Biochemist: The target is a DUF7053 domain-containing protein from Dothideales: MFDSSFSYSSEQPLSRGASDAIALRLMHDMDVIMHLNPDCKGIKLVSDPSAIPQEYKVEDSLAFVPKKLWSGGVWYTAFFKPVEDGCDITIQAPGGFTSTNKWRLVRKPDGTRVISITSDAKCSKTFAYFVKKFLETQHGQLQRTFNERVEAVARPGIPRRRSSMPRSFRTMGSARDMVAA

The starting minibinder is: MKLKDLTPEAKWLYEEAKIVFKRKGFGSNAHLFAMQIIFSNFSEEEKKKFSKVIKELEKEYEKELKKEQ

Structure prediction before any mutation:
Amino acid sequence: MFDSSFSYSSEQPLSRGASDAIALRLMHDMDVIMHLNPDCKGIKLVSDPSAIPQEYKVEDSLAFVPKKLWSGGVWYTAFFKPVEDGCDITIQAPGGFTSTNKWRLVRKPDGTRVISITSDAKCSKTFAYFVKKFLETQHGQLQRTFNERVEAVARPGIPRRRSSMPRSFRTMGSARDMVAA
Amino acid sequence: MKLKDLTPEAKWLYEEAKIVFKRKGFGSNAHLFAMQIIFSNFSEEEKKKFSKVIKELEKEYEKELKKEQ
Repeated sequence: MFDSSFSYSSEQPLSRGASDAIALRLMHDMDVIMHLNPDCKGIKLVSDPSAIPQEYKVEDSLAFVPKKLWSGGVWYTAFFKPVEDGCDITIQAPGGFTSTNKWRLVRKPDGTRVISITSDAKCSKTFAYFVKKFLETQHGQLQRTFNERVEAVARPGIPRRRSSMPRSFRTMGSARDMVAA
Repeated sequence: MKLKDLTPEAKWLYEEAKIVFKRKGFGSNAHLFAMQIIFSNFSEEEKKKFSKVIKELEKEYEKELKKEQ
């Protein structure tokens, strides 16, 4: 069975209420990025926290699958590399699916800011159509959910330190989950 | 197209594939992962058999699309 490769890129405007600093802080937070997928049950860092990329195990729920066919969720591997204007996320799932997903905050010439995602994926030839449709559907959902998280962090009246220097600059921030995450 | 003797796992995967073709997309991101995980557990013989079934399904969908136009 030969592998198939597919690339897909998309953009969606960043919420007007978000500063660049807030957007980049969230793009540098692997816990935030992975939980944009509503099926994500959790992530576990398994590499040295200072590694580049960091390696995570991620668990997704598969509750919609009949239990007689499959019970429980699925674990897969994700690698996280923060970069100045976003992050790179590599997914390695069972069955030979892999993808590299580049998130970027991009300022357009007209001054608008967009959330850009570029994905490159490999899969079995049998699944090529499904992967193509998955990527075309996934990007918009992730970008809309990201904007919702950014707006929640930017909400007026929440006590915040105004200093933009992250206390744990070397660790991608799992910690402040109430409204910040 | 040979649907005989598909396992329950393969029949489920076939029905999910039909939903993706009909909707021209996914309703859930985990949907793809579930399909891939179940497919990945097939033997090489089962993978080849299912791949042929999926090819036939794609042809049937293309015929349905022409009728809708």

Structural biologist: Every structure and effect on binding here comes from a computational prediction rather than a measurement.

Biochemist: The first design is F39V, in the binder's helix 2, where F39 rests against target T126 and F127. What happens?

Structural biologist: It is predicted to weaken binding, so the starting sequence remains the parent, our best design so far. The variant cannot be placed reliably on the target. Valine may be too short to cover the surface that the ring covers.

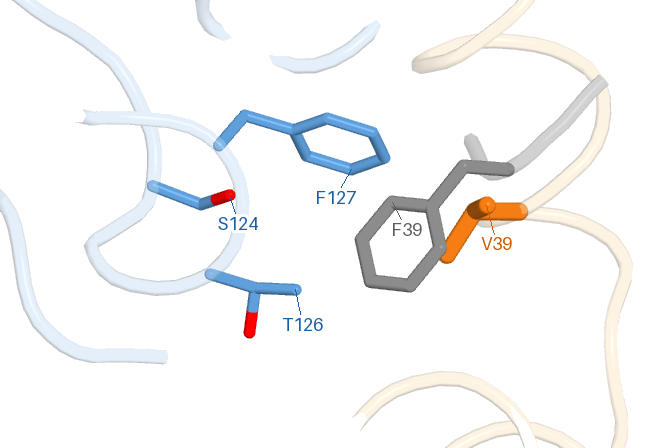
F39V is shown beside target S124, T126 and F127, with the old side chain gray, the new one orange and target residues blue. Here and below, any dashes link polar atoms that lie close in one sampled model; the text follows the consensus of the predictions, so the two can differ.

Biochemist: What about F39M, offering methionine to the same target pair?

Structural biologist: The predicted effect is again negative, and the binding arrangement is uncertain. Since a longer, flexible hydrophobic chain also falls short, the flat aromatic shape probably matters beside target F127.

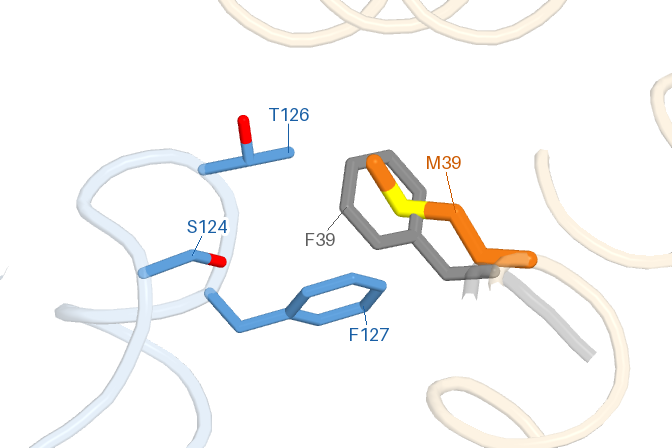
F39M appears with target S124, T126 and F127.

Biochemist: In helix 1, binder P8 only grazes target L69. How does P8I fare?

Structural biologist: Predicted binding is essentially unchanged, and the parent stays. Isoleucine just brushes target K68 and L69, so this position seems too peripheral to contribute much.

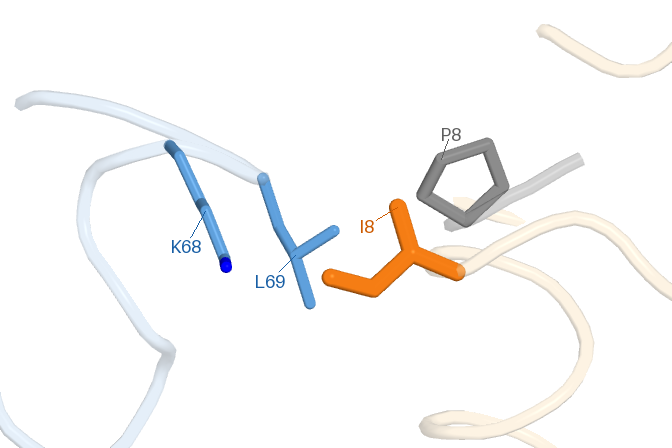
P8I is drawn near target K68 and L69.

Biochemist: Further along that helix, binder F21 lies against target Y129 and F130. What does F21V do?

Structural biologist: It is predicted to strengthen binding and becomes the parent. Valine keeps only the contact with target Y129. Helix 2 also adjusts: binder I38 meets target W70, while binder A30 and A34 leave target F64. A smaller side chain may let the binder settle more comfortably against the target's rings.

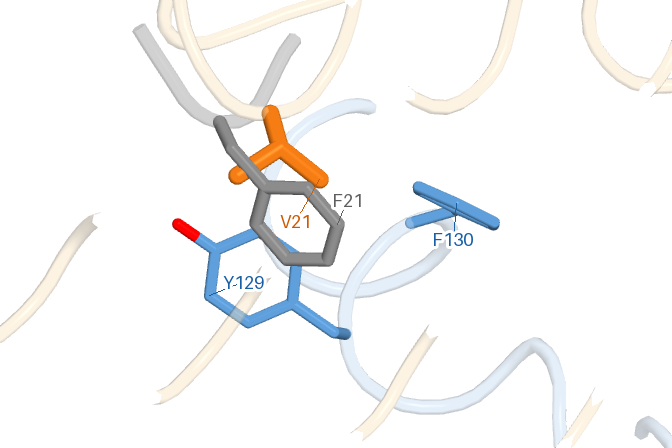
F21V is shown with target Y129 and F130.

Biochemist: One turn back, binder A17 touches target F130. And A17V?

Structural biologist: The predicted effect is positive, so it is carried forward. Valine still touches target F130, which gains binder E58 and Y61 as neighbors and loses binder V20. The added hydrophobic bulk plausibly improves the fit around that ring.

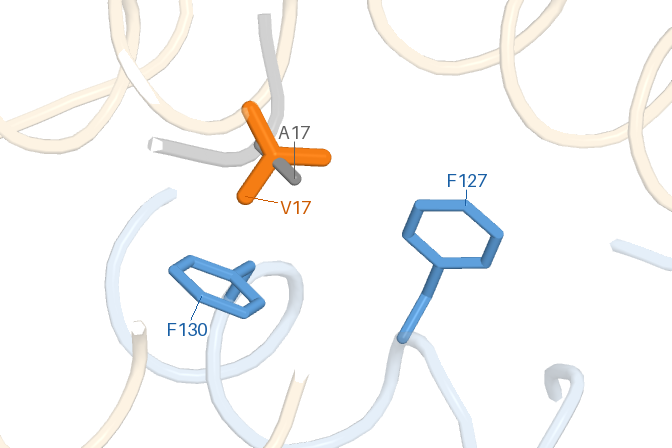
A17V appears beside target F127 and F130.

Biochemist: Binder G27, in the loop between helices 1 and 2, hardly reaches target D39. What follows from G27K?

Structural biologist: This replacement is predicted to strengthen binding and joins the parent. Lysine merely skims target F64, so its contacts don't explain the gain. Replacing a flexible glycine might restrict the loop usefully.

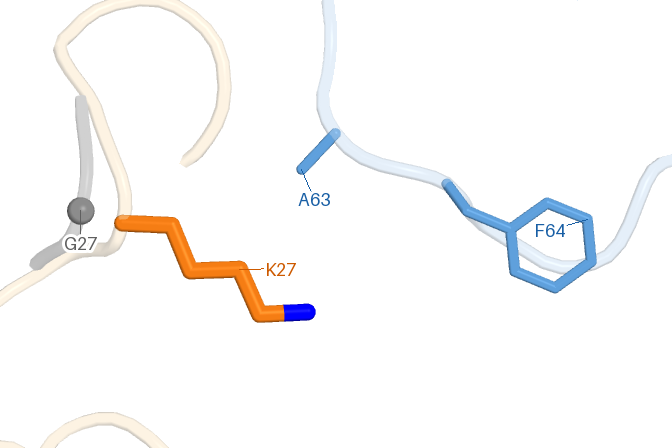
G27K is drawn with target A63 and F64.

Biochemist: Next is L32G/E62D. Binder L32, in helix 2, sits against target V131 and F134. Binder E62, in helix 3, touches and hydrogen-bonds to target Y129 and forms a salt bridge with target K133. What is the result?

Structural biologist: The pair has a negative predicted effect and is dropped. The binder docks differently, with glycine faintly touching target V74 and aspartate pairing with target K68. Losing a hydrophobic anchor, loosening the helix or shortening the acidic side chain could each be responsible.

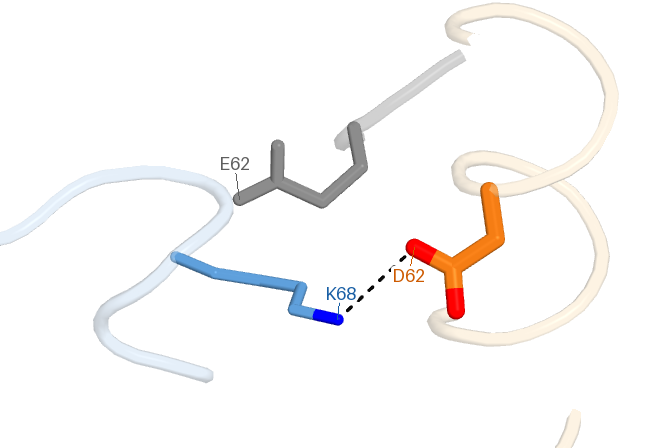
E62D is shown with target K68, the old binder laid onto the new pose.

Biochemist: How about K27Y/A30W? The binder's loop residue K27 skims target F64, and its A30, early in helix 2, contacts target L62 and V74.

Structural biologist: Together they are predicted to weaken binding, so the parent stands. The binder shifts, leaving tyrosine without a steady partner and tryptophan against target P94, G95 and F127. Binder N29 loses its hydrogen bond to target Q138. Tryptophan may be too large for alanine's place, though neither replacement is tested alone.

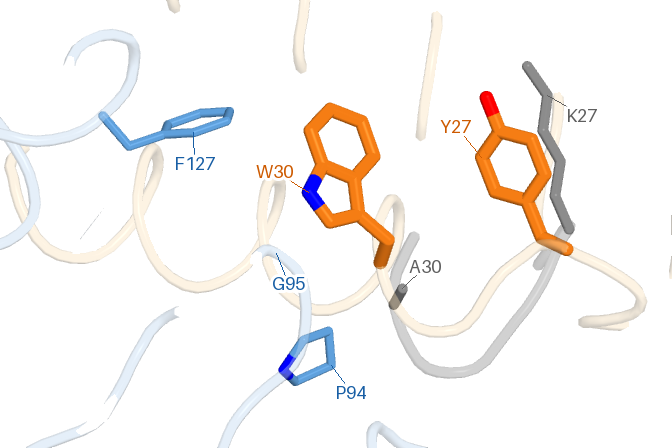
K27Y/A30W appears with target P94, G95 and F127, the old binder superimposed on the new pose.

Biochemist: Back to binder L32, against target V131 and F134. What does L32R do?

Structural biologist: The predicted effect is strongly negative, and leucine stays. The binder adopts another orientation, where arginine meets target L62 and V74 and hydrogen-bonds to the backbone of target G73. The original hydrophobic patch probably cannot accommodate a charge. A need for nonpolar bulk would fit the glycine design too.

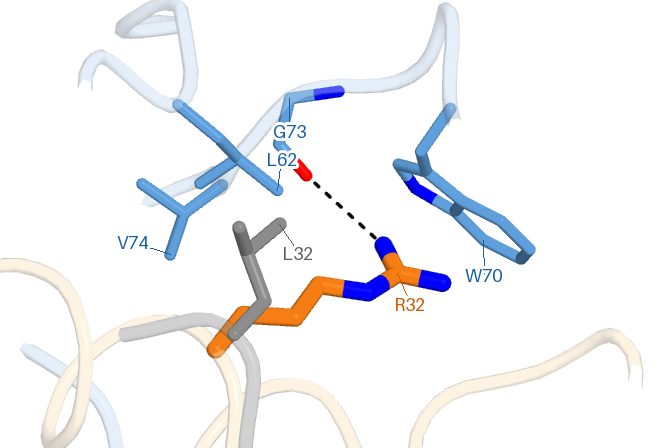
L32R is drawn with target L62, W70, G73 and V74, the old binder overlaid on the new pose.

Biochemist: In helix 3, binder E58 lies along target Y129 and F130. What happens with E58W?

Structural biologist: It is predicted to weaken binding greatly and is not kept. Tryptophan contacts target T126 and Y129, but binder S51 stops nestling against target T126, binder K47 leaves target M1, and the hydrogen bond from binder N29 to target Q138 disappears. Despite some new contacts elsewhere, the large ring may unseat helix 3.

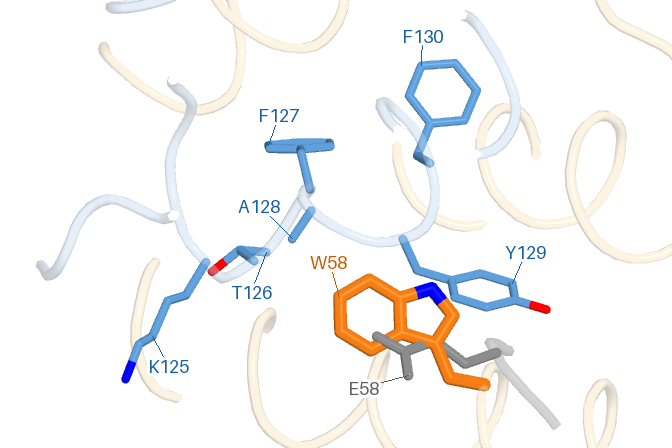
E58W is shown among target K125, T126, F127, A128, Y129 and F130.

Biochemist: The binder's loop residue F26 touches target F130, V131 and F134. How does F26E compare?

Structural biologist: The predicted effect is about neutral, leaving the parent in place. Glutamate finds no lasting partner, but binder E16, V17 and V20 pick up target F64, F127 and F134, respectively. These helix 1 contacts may offset the loss of the ring.

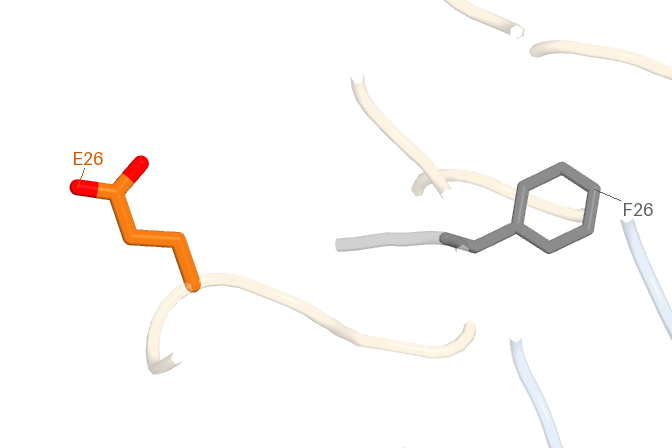
F26E appears with the old binder laid onto the new pose and no target residue close enough to draw.

Biochemist: And I37L, where the binder's helix 2 meets target W70 and P94?

Structural biologist: Predicted binding stays much the same, so isoleucine remains. Leucine reaches the same two residues, with some contacts exchanged elsewhere. The site appears to accept either branching pattern in a hydrophobic side chain of this size.

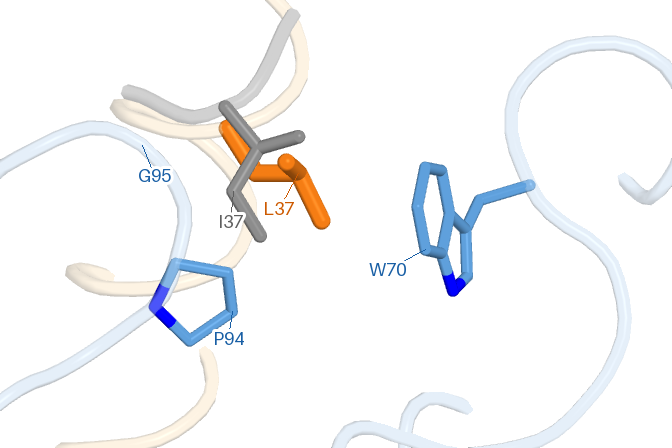
I37L is drawn beside target W70, P94 and G95.

Biochemist: K47M/E62F changes helix 3 twice. Binder K47 touches target M1, while binder E62 has its hydrogen bond to target Y129 and salt bridge to target K133. What comes of it?

Structural biologist: This design is predicted to weaken binding sharply, and neither replacement is retained. No dependable arrangement emerges, so there are no new contacts to interpret. Both designs that alter E62 fare worse, hinting that its polar interactions matter, but each carries a second change.

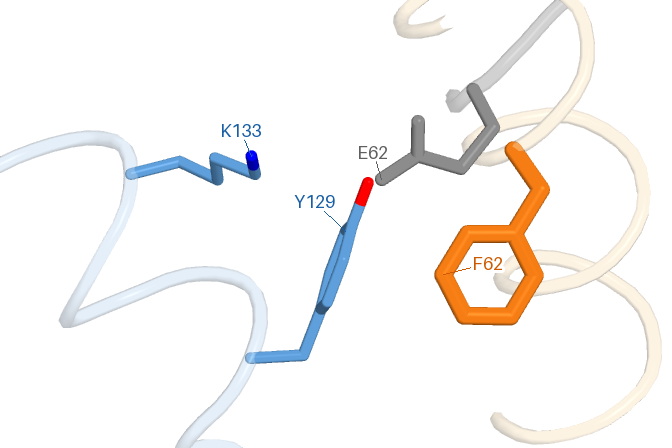
E62F is shown with target Y129 and K133, the variant laid onto the parent's pose.

Biochemist: What about E58F, at the binder glutamate alongside target Y129 and F130?

Structural biologist: Its predicted effect is strongly negative, so glutamate stays. Phenylalanine keeps target Y129, but binder Y61 loses target F130 and K133, and binder L32 loses target V131. As with tryptophan, aromatic bulk or the missing charge probably disturbs the wider interface.

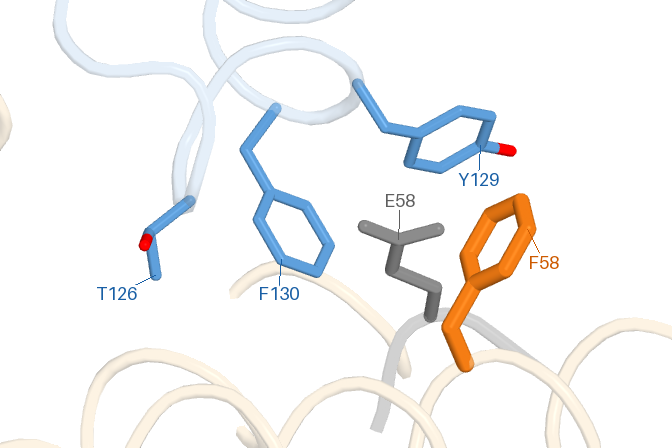
E58F appears with target T126, Y129 and F130.

Biochemist: Consider F26E/I54M. Binder F26 contacts target F130, V131 and F134 from the loop, and binder I54 contacts target T126 from helix 3. How does the pair do?

Structural biologist: It is predicted to strengthen binding and becomes the parent. Glutamate now touches target P38, while methionine spans target T126 and F130, as binder E58 and Y61 withdraw from that ring. The helix 1 contacts seen with F26E return. Since F26E alone is neutral, the gain likely comes from methionine's longer reach, by itself or together with the loop change.

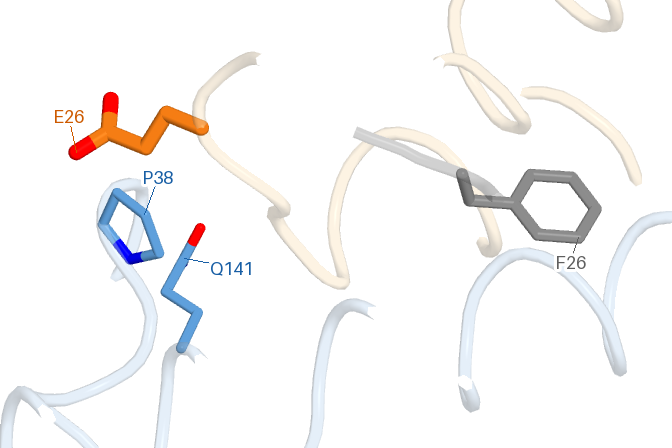
F26E is drawn with target P38 and Q141, the old binder superimposed on the new pose.

Biochemist: Which design is best overall?

Structural biologist: The one carrying A17V/F21V/F26E/G27K/I54M. Its interface is confidently modelled, and its predicted effect relative to the start is strongly positive. Its sequence is: MKLKDLTPEAKWLYEEVKIVVKRKGEKSNAHLFAMQIIFSNFSEEEKKKFSKVMKELEKEYEKELKKEQ

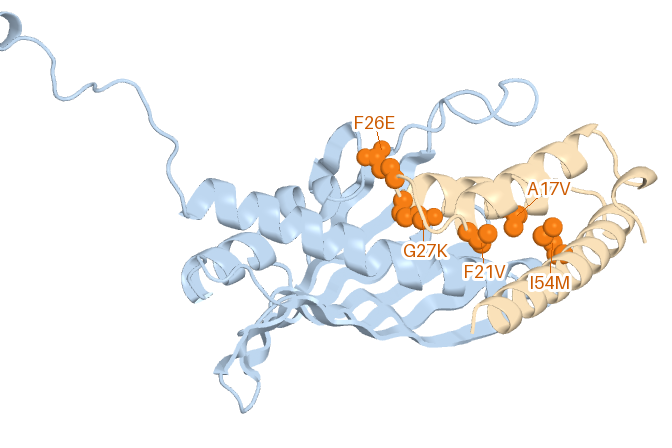
The whole final complex shows the target in pale blue and the binder in pale orange, with side chains that differ from the start as orange spheres.

Biochemist: What does this target want from a binder?

Structural biologist: The predictions favor a largely hydrophobic face on helix 2. Binder L32 fits against target F97, V131 and F134, binder F33 against target Y76, I91, A93 and F97, and an aromatic binder F39 against target T126 and F127. Isoleucine or leucine serves at binder position 37, and from helix 1, binder W12 covers target V65, P66 and L69.

Around target F130, they favor moderate nonpolar side chains: valines at binder positions 17 and 21 and, alongside E26, methionine at 54. Lysine is preferred to glycine at binder position 27, which ends up against target F134, T137, Q138 and Q141. Hydrogen bonds border the hydrophobic face, from binder S28, N29, S51 and E62 to target D39, Q138, T126 and Y129, respectively, although no design isolates their contributions.

On the binder, the predictions argue against valine or methionine at 39, arginine at 32 and large aromatics at 58, as well as the pairs L32G/E62D, K27Y/A30W and K47M/E62F. Although this target surface is rich in aromatic rings, every design that adds another to the binder is predicted to bind more weakly.